# Designing an antibody Fv against a Flavobacteriales Kazal domain protein

Target sequence: MVSCNKPLNCVPTPSSNNGICIDSTLIVDNGVCTEEWNPVCGCNGVTYSNSCHATIFGGVTSYVPGECCD

Starting Fv, with VH and VL each numbered sequentially: VH: EVQLQQSGAELVKPGASVKLSCKASGYDFTDQVMHWVKQRPGRGLEWIGRIIPEFDIAKYNLKFKSKATLTVDKPSSTAYMQLSSLTSEDSAVYYCARRDILGGIAMDYWGQGTTLTVSS VL: QAVVTQESALTTSPGETVTLTCRSSTGAVTTDTYRNWVQEKPRHLFTGLIGGIGNRVPGVPARFSGSLIGNKAALTITGAQTEDEAIYFCALHDGGEWVFGGGTKLTVL

A model of the two together, with the target as the first chain:
């Protein structure tokens, strides 16, 4: 039987630091990020297209390279 | 042993520009936010802005948007603030302060301050 | 822009509990309002005490705590010590900007 898994390159959701995953003060209205696909998995379990999007649009304080498995 | 070492005192003439520096050590410079704060006697503290060194993206207090420019040099772990079109109102002590987003979103470590005097 | 207001001066004695407050002109300080409490000692020695929504900075003595009292942010020193004599600044995050109060000079006699 073939087991069904998340994509082989997916990563587990990382821990938030001291329980603080989202810091809205990181968000920049009208901020500009590259459109590069270099995904990161945020501590909130959301895959972002790159670390800039996670940070200045998402306010995410902790992320790791790769797509979230969840 | 987080340290923020700021550049020395400056005496400048009105209308000039100055570039102040803040060299960080004891932590990964690109992992934290750097704030800049102005202190004048009797006026308390004013937040100038902050920069996210990883992306070289700054946000400014609207009052300072045409006065201050925040930049970083990642290889040297150094933050810079340029102040332009100096007037006597710009005479102050200027601080850099690290905001630790990992440890509760606090301005936990501060530099020693740089005194700027704009002589009329 | 908001105006952040703090007591200009307070006096306490060693061992007593003292509370400093911080209010915004634009509205109540709530559980969602990011805030900072910063201590200034002589010769421009600044130290962060409290950040976020009231989190103590690691290494700051447990006698310092952040809270809300009514519509204001509060810094409480439980069992004040003579070395706590300093100026205490509050900063509130409002409208995408940080606004500092005028500072409270705490005297410990």
């Amino acid at each position: 039987m073939v087991s069904c898994n998340k994509p082989l390159n997916c990563v587990p959701t990382p821990s938030s630091n001291n329980g603080i995953c989202i810091d809205s003060t990181l968000i920049v209205d009208n901020g500009v990020c590259t459109e590069e696909w270099n995904p990161v998995c945020g501590c909130n379990g959301v895959t972002y297209s790159n670390s800039c999007h996670a940070t200045i649009f998402g306010g995410v304080t902790s992320y790791v390279p790769g797509e979230c498995c969840d | 042993e987080v340290q923020l070492q700021q550049s020395g005192a400056e005496l400048v003439k009105p209308g000039a520009s100055v570039k102040l520096s803040c060299k960080a050590s004891g932590y990964d410079f690109t992992d934290q936010v750097m704030h800049w704060v102005k202190q004048r006697p009797g006026r308390g503290l004013e937040w100038i802005g902050r920069i996210i060194p990883e992306f070289d993206i700054a946000k400014y207090n609207l009052k300072f948007k045409s006065k201050a420019t925040l930049t970083v040099d990642k290889p040297s772990s150094t933050a810079y603030m340029q102040l332009s079109s100096l007037t006597s109102e710009d005479s102050a002590v200027y601080y850099c302060a690290r905001r630790d987003i990992l440890g509760g979103i606090a301005m936990d470590y501060w530099g020693q301050g740089t005194t700027l005097t704009v002589s009329s | 822009q908001a105006v952040v207001t703090q007591e200009s001066a307070l006096t306490t004695s060693p061992g007593e509990t003292v509370t400093l407050t911080c209010r915004s002109s634009t509205g109540a300080v709530t559980t969602d309002t990011y805030r900072n409490w910063v201590q200034e000692k002589p010769r421009h020695l600044f130290t962060g005490l409290i950040g976020g929504i009231g989190n103590r900075v690691p290494g700051v003595p447990a006698r310092f705590s952040g809270s809300l009292i009514g519509n204001k942010a509060a810094l409480t020193i439980t069992g004040a010590q003579t070395e706590d004599e300093a100026i205490y600044f509050c900063a509130l995050h409002d409208g995408g900007e940080w606004v500092f109060g005028g500072g409270t000079k705490l005297t410990v006699l």

All structures and outcomes here are computed predictions, and none has been confirmed by experiment.

## The CDR-H2 face

VH Arg50 hydrogen-bonds to the backbone of target Thr25. Does R50T weaken binding?

No, it is predicted to strengthen it, and this becomes the working design. Thr50 makes no lasting contact, but VH Lys59 gains a hydrogen bond to the target's Ile27 backbone. The long, charged arginine may have fitted poorly here.

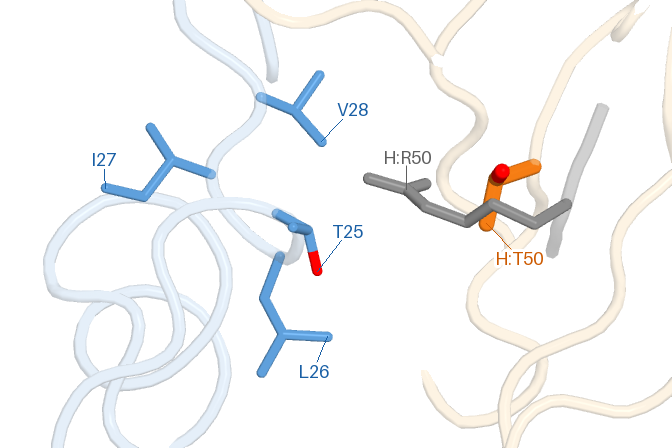
VH R50T near target Thr25 to Val28, with the old side chain gray, the new one orange and target residues blue. Dashes in these pictures mark polar contacts in a single prediction; only those that persist from model to model count as bonds in the text.

VH Phe55 rests against target Ser51, Cys52 and Thr55, and VH Ile57 against target Val28 and Ile56. Would swapping the working design for F55Y + I57W improve our hit?

No, it is a large predicted setback. The Fv can no longer be placed reliably on the target. Either larger side chain could be crowding this patch.

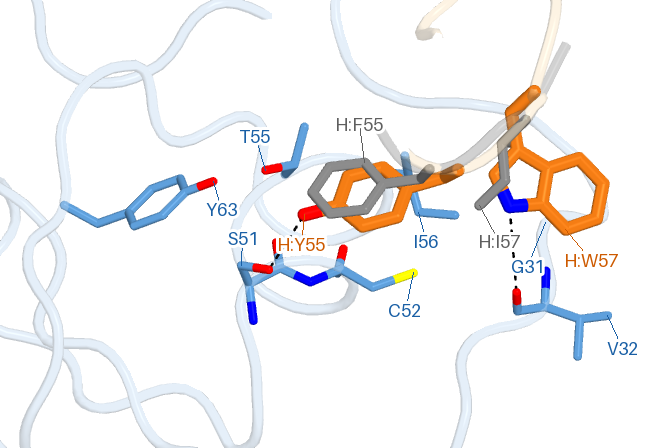
VH F55Y + I57W near target Val32, Ser51, Cys52, Thr55 and Ile56.

VH Glu54 grazes target Ser51 and Tyr63, while VH Lys59 bonds to the target backbone at Thr25 and Ile27 and touches Val28. If you tried E54S + K59I, what would you anticipate?

Predicted binding declines. Ser54 has no stable contact and Ile59 keeps only Val28, although VH Phe55 gains target Ile56. Losing lysine's hydrogen bonds is a plausible cost, but Glu54 may matter too.

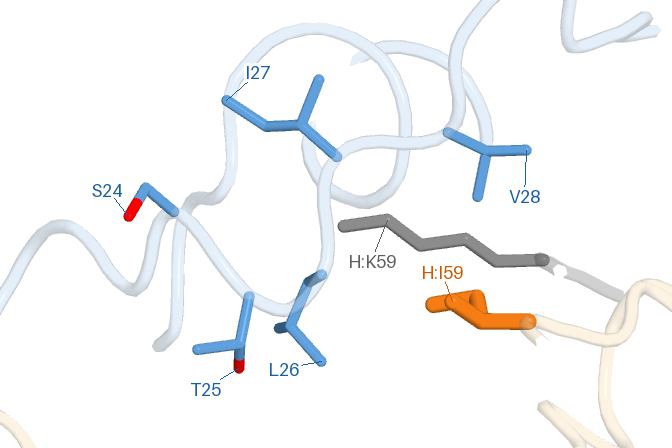
VH K59I beside target Ser24 to Val28.

VH Thr50 has no lasting contact, and VL His93 lies against target Thr25. Does VH T50Y + VL H93F improve binding, or is it a liability?

It improves predicted binding, and both changes are kept. Tyr50 hydrogen-bonds to the target backbone at Thr25 and Leu26 and packs against Thr25 and Val28, while Phe93 still meets Thr25. This seems to outweigh lost contacts from VH Arg99 to Thr25 and VH Ile101 to Leu26, though neither change is tested alone.

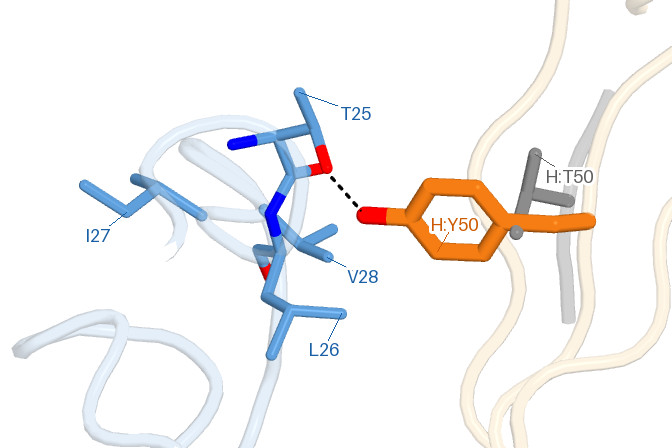
VH T50Y beside target Thr25 to Val28.

VH Glu54 still only brushes target Ser51 and Tyr63. How would E54H change the interaction?

It is predicted to weaken it. His54 just grazes Ser51. Such faint contacts explain little, though the negative charge may be useful.

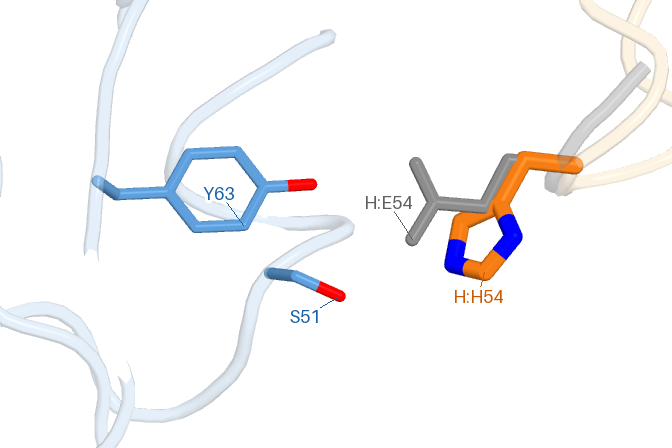
VH E54H near target Ser51 and Tyr63.

VH Ile52 lightly touches target Leu26, Thr55 and Ile56. Does I52V weaken binding?

Yes, in the prediction it does. Yet Val52 packs against Ile56, as does VH Phe55, and VH Ile105 gains target Ile20. The contacts do not explain the decline.

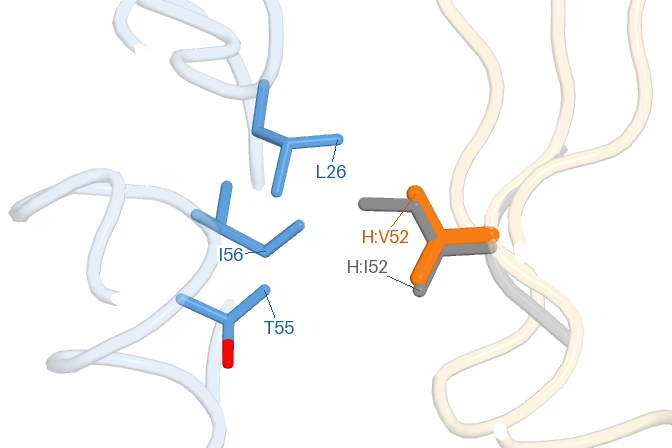
VH I52V near target Leu26, Thr55 and Ile56.

## CDR-L3 and the heavy-chain loops

VL Phe93 sits against target Thr25. Would replacing the working design with F93L improve our hit?

No, predicted binding falls sharply, and no dependable binding arrangement emerges. Leucine is also hydrophobic, so the flat ring is probably what matters.

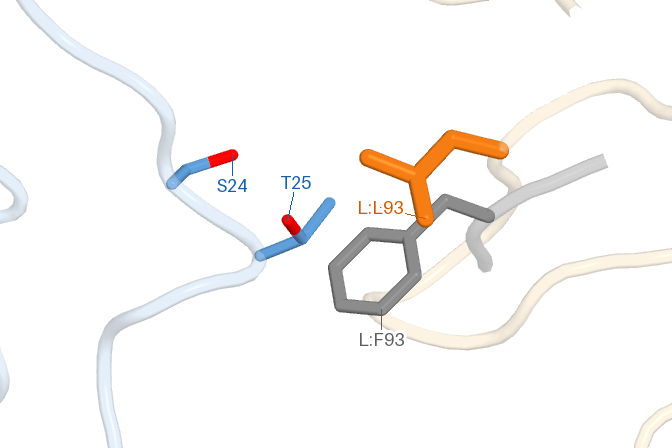
VL F93L near target Ser24 and Thr25.

VH Tyr50 holds target Thr25, Leu26 and Val28, while VH Arg99 forms a salt bridge with target Asp23 and touches Leu26. What would you expect from Y50R + R99E?

A steep predicted decline, with the Fv's placement left uncertain. The pair removes tyrosine's packing and risks charge repulsion with Asp23, and either could be responsible.

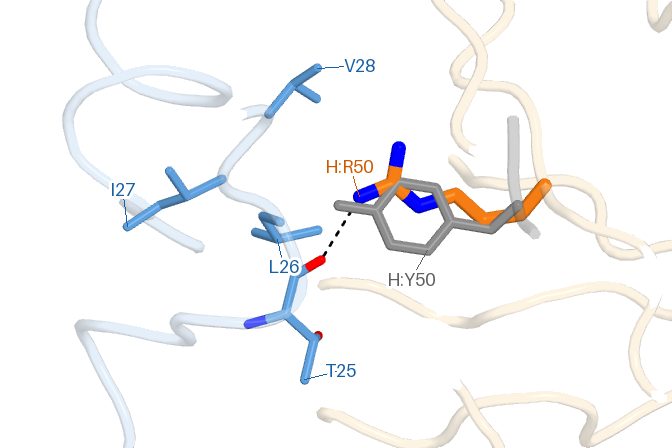
VH Y50R beside target Thr25 to Val28.

VL Trp98 also leans on target Thr25. Is W98I an improvement or a liability?

It is a predicted liability. Ile98 loses steady contact with the target. VH Arg99 bonds to Thr25, VH Ile105 meets target Ile20, and the backbone bond to target Asn18 moves from VH Leu102 to Gly103. These shifts apparently cannot replace the broad ring.

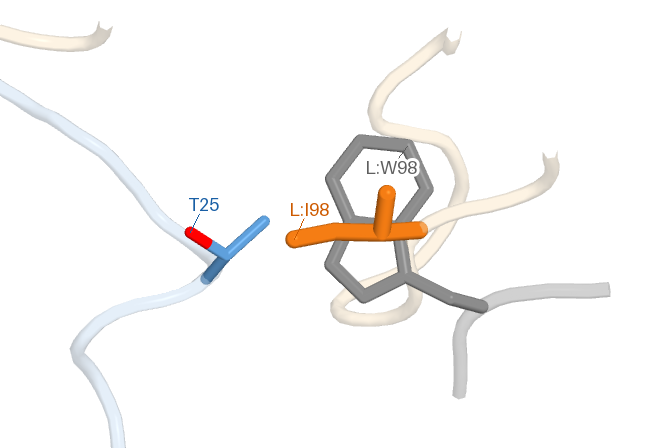
VL W98I beside target Thr25.

VH Phe55 covers target Ser51, Cys52 and Thr55, and VH Arg99 pairs with target Asp23. How would F55L + R99Q affect the interaction?

It is predicted to weaken it greatly, leaving no trustworthy model of the complex. A ring and a positive charge disappear together, so their effects cannot be separated.

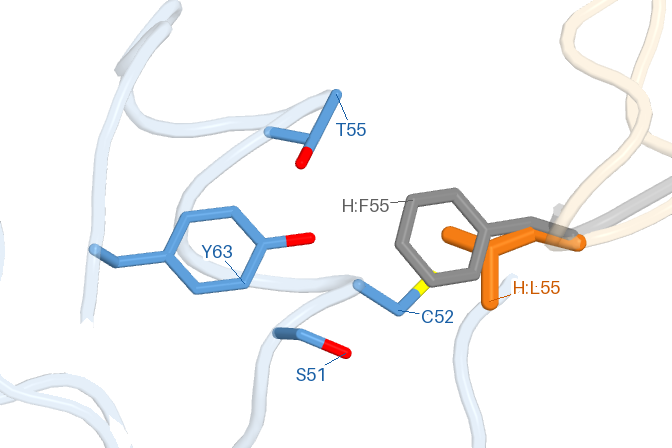
VH F55L laid onto the earlier design's pose, near target Ser51, Cys52, Thr55 and Tyr63.

## Around target Val28 and Asp23

VH Ile57 contacts target Val28 and Ile56. Does I57V weaken binding?

No, predicted binding looks about the same, and the working design keeps isoleucine. Val57 reaches both residues, and VH Lys59 adds contact with Val28. A smaller branched side chain seems sufficient.

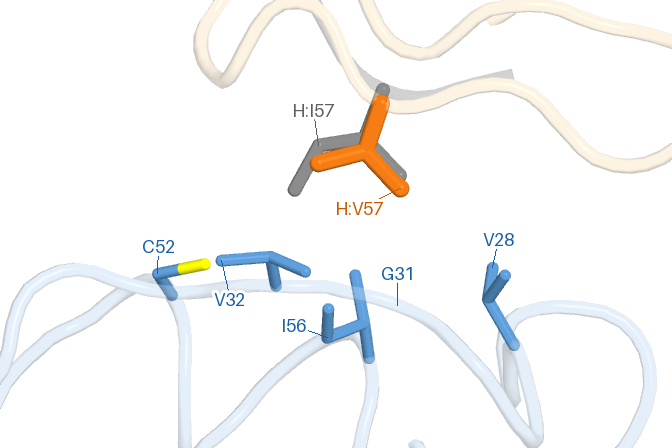
VH I57V near target Val28, Val32 and Ile56.

VH Arg99 has its salt bridge to target Asp23 and rests on Leu26. Would moving to R99Y improve our hit?

Yes, it is a predicted improvement and is carried forward. Tyr99 packs against Asp23 and hydrogen-bonds to it and to target Thr25. VH Ile101 regains Leu26, VH Gly103 bonds to target Asn18, and VH Ile105 shifts from Asp23 to Ile20. A hydroxyl-bearing ring apparently more than replaces the charge pairing.

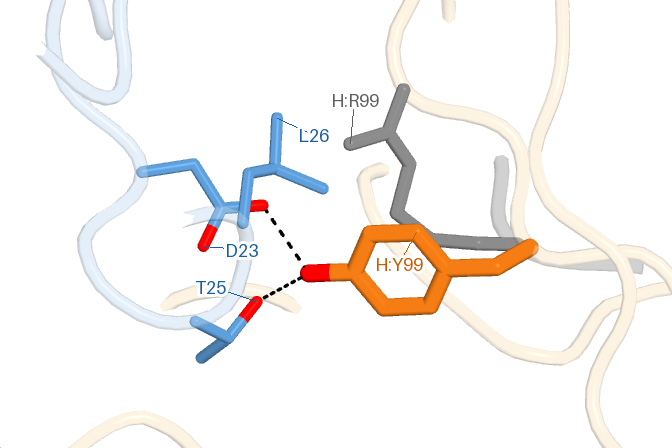
VH R99Y beside target Asp23, Thr25 and Leu26.

VL Ile53 skims target Ile20, and VL Phe93 lies against target Thr25. If you tried I53R + F93Y, what would you anticipate?

Predicted binding improves, and both changes join the working design. Arg53 skims Ile20 and Ile22, while Tyr93 stays on Thr25. The contacts change too little to explain the gain or to credit either residue.

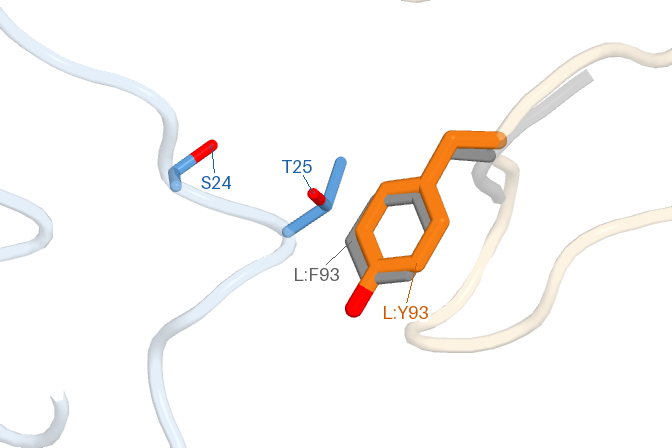
VL F93Y near target Ser24 and Thr25.

## The target's Ile22 to Val28 stretch and its flanks

VH Tyr50 bonds to the target backbone at Thr25 and Leu26 and touches Val28, and it packs against Thr25, as does VL Tyr93. Does VH Y50N + VL Y93Q help, or is it a liability?

It is a predicted liability. Asn50 keeps only the Thr25 backbone bond, while Gln93 touches Thr25 and bonds to target Asp23. VH Lys59 shifts toward target Ser24 and Ile27, VH Tyr99 loses its Thr25 bond, and VL Tyr34 loses its bond to Ser24. The amides probably fill this space less well than rings do.

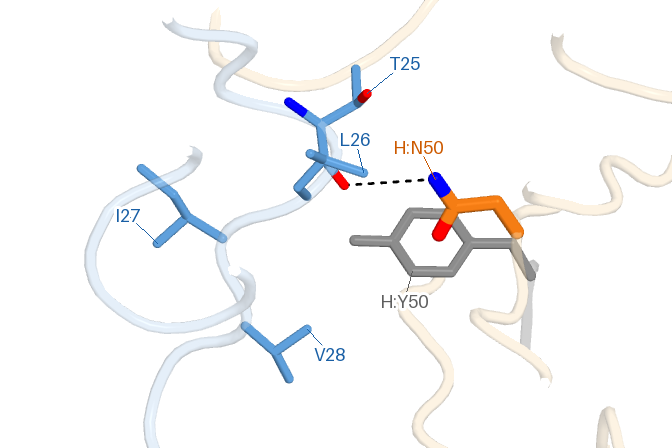
VH Y50N beside target Thr25 to Val28.

VL Tyr34 hydrogen-bonds to the target backbone at Ile22 and Ser24 and lies along Asp23 to Thr25. How would Y34H change the interaction?

It is predicted to make little difference, so tyrosine stays. His34 loses the Ile22 bond but packs against Asp23 and Thr25 and bonds to Ser24. Either polar ring seems adequate.

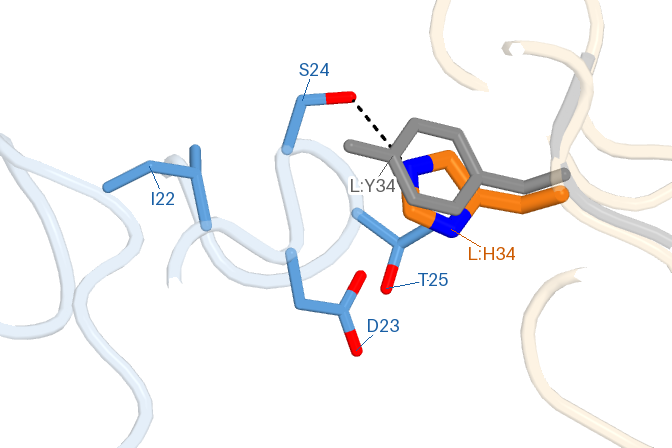
VL Y34H beside target Ile22 to Thr25.

VH Phe55 covers target Ser51, Cys52 and Thr55, and the backbone of VH Gly103 bonds to target Asn18. Does F55I + G103H weaken binding?

Yes, predicted binding drops. Ile55 keeps the same partners, but His103 only brushes Asn18. VH Tyr50 and Tyr99 lose packing on target Val28 and Asp23 respectively, while VL Arg53 gains it on Ile20. Glycine's flexibility may help the loop reach Asn18, though the lost ring could also count.

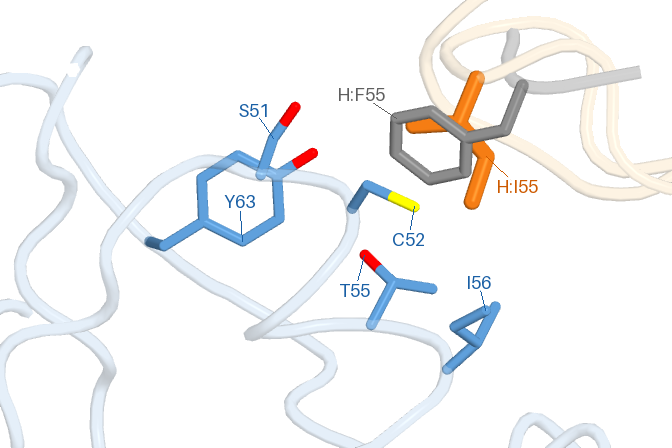
VH F55I near target Ser51, Cys52, Thr55 and Ile56.

## What this target wants from a binder

The best design carries VH R50Y + R99Y and VL I53R + H93Y. It has a confidently modelled interface and is predicted to bind far better than the starting Fv.

Final sequence: VH: EVQLQQSGAELVKPGASVKLSCKASGYDFTDQVMHWVKQRPGRGLEWIGYIIPEFDIAKYNLKFKSKATLTVDKPSSTAYMQLSSLTSEDSAVYYCARYDILGGIAMDYWGQGTTLTVSS VL: QAVVTQESALTTSPGETVTLTCRSSTGAVTTDTYRNWVQEKPRHLFTGLIGGRGNRVPGVPARFSGSLIGNKAALTITGAQTEDEAIYFCALYDGGEWVFGGGTKLTVL

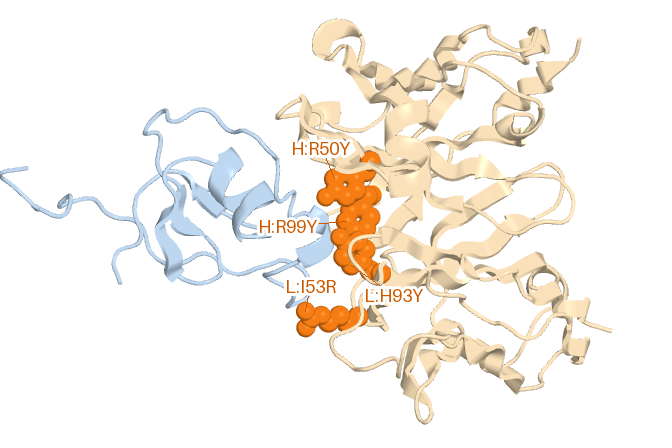
The final complex, with the target pale blue, the binder pale orange and side chains that differ from the start as orange spheres.

The predictions favor aromatic rings around target Asp23 to Val28, centered on Thr25. Tyrosines at VH 50 and 99 combine packing with hydrogen bonds. VL 93 suits tyrosine or phenylalanine, VL 98 tryptophan, and VL 34 tyrosine or histidine.

On one flank, the favored design sets VH Phe55 against target Ser51, Cys52 and Thr55, with isoleucine or valine at VH 57 and VH Lys59 bonding to the target's Ile27 backbone. On the other, the backbone at VH Leu102 and Gly103 bonds to target Asn17 and Asn18, while VH Ile101 and Ile105 add hydrophobic packing. VH Ile52 and Glu54 are worth keeping despite their faint contacts.

The predictions argue against aliphatic replacements at VL 93 or 98 and against arginine at VH 50. With less certainty, because these changes come in pairs, they also discourage enlarging VH 55 and 57 together, replacing VH Phe55, Lys59 or Gly103, placing an acid opposite target Asp23, and trading the central rings for amides.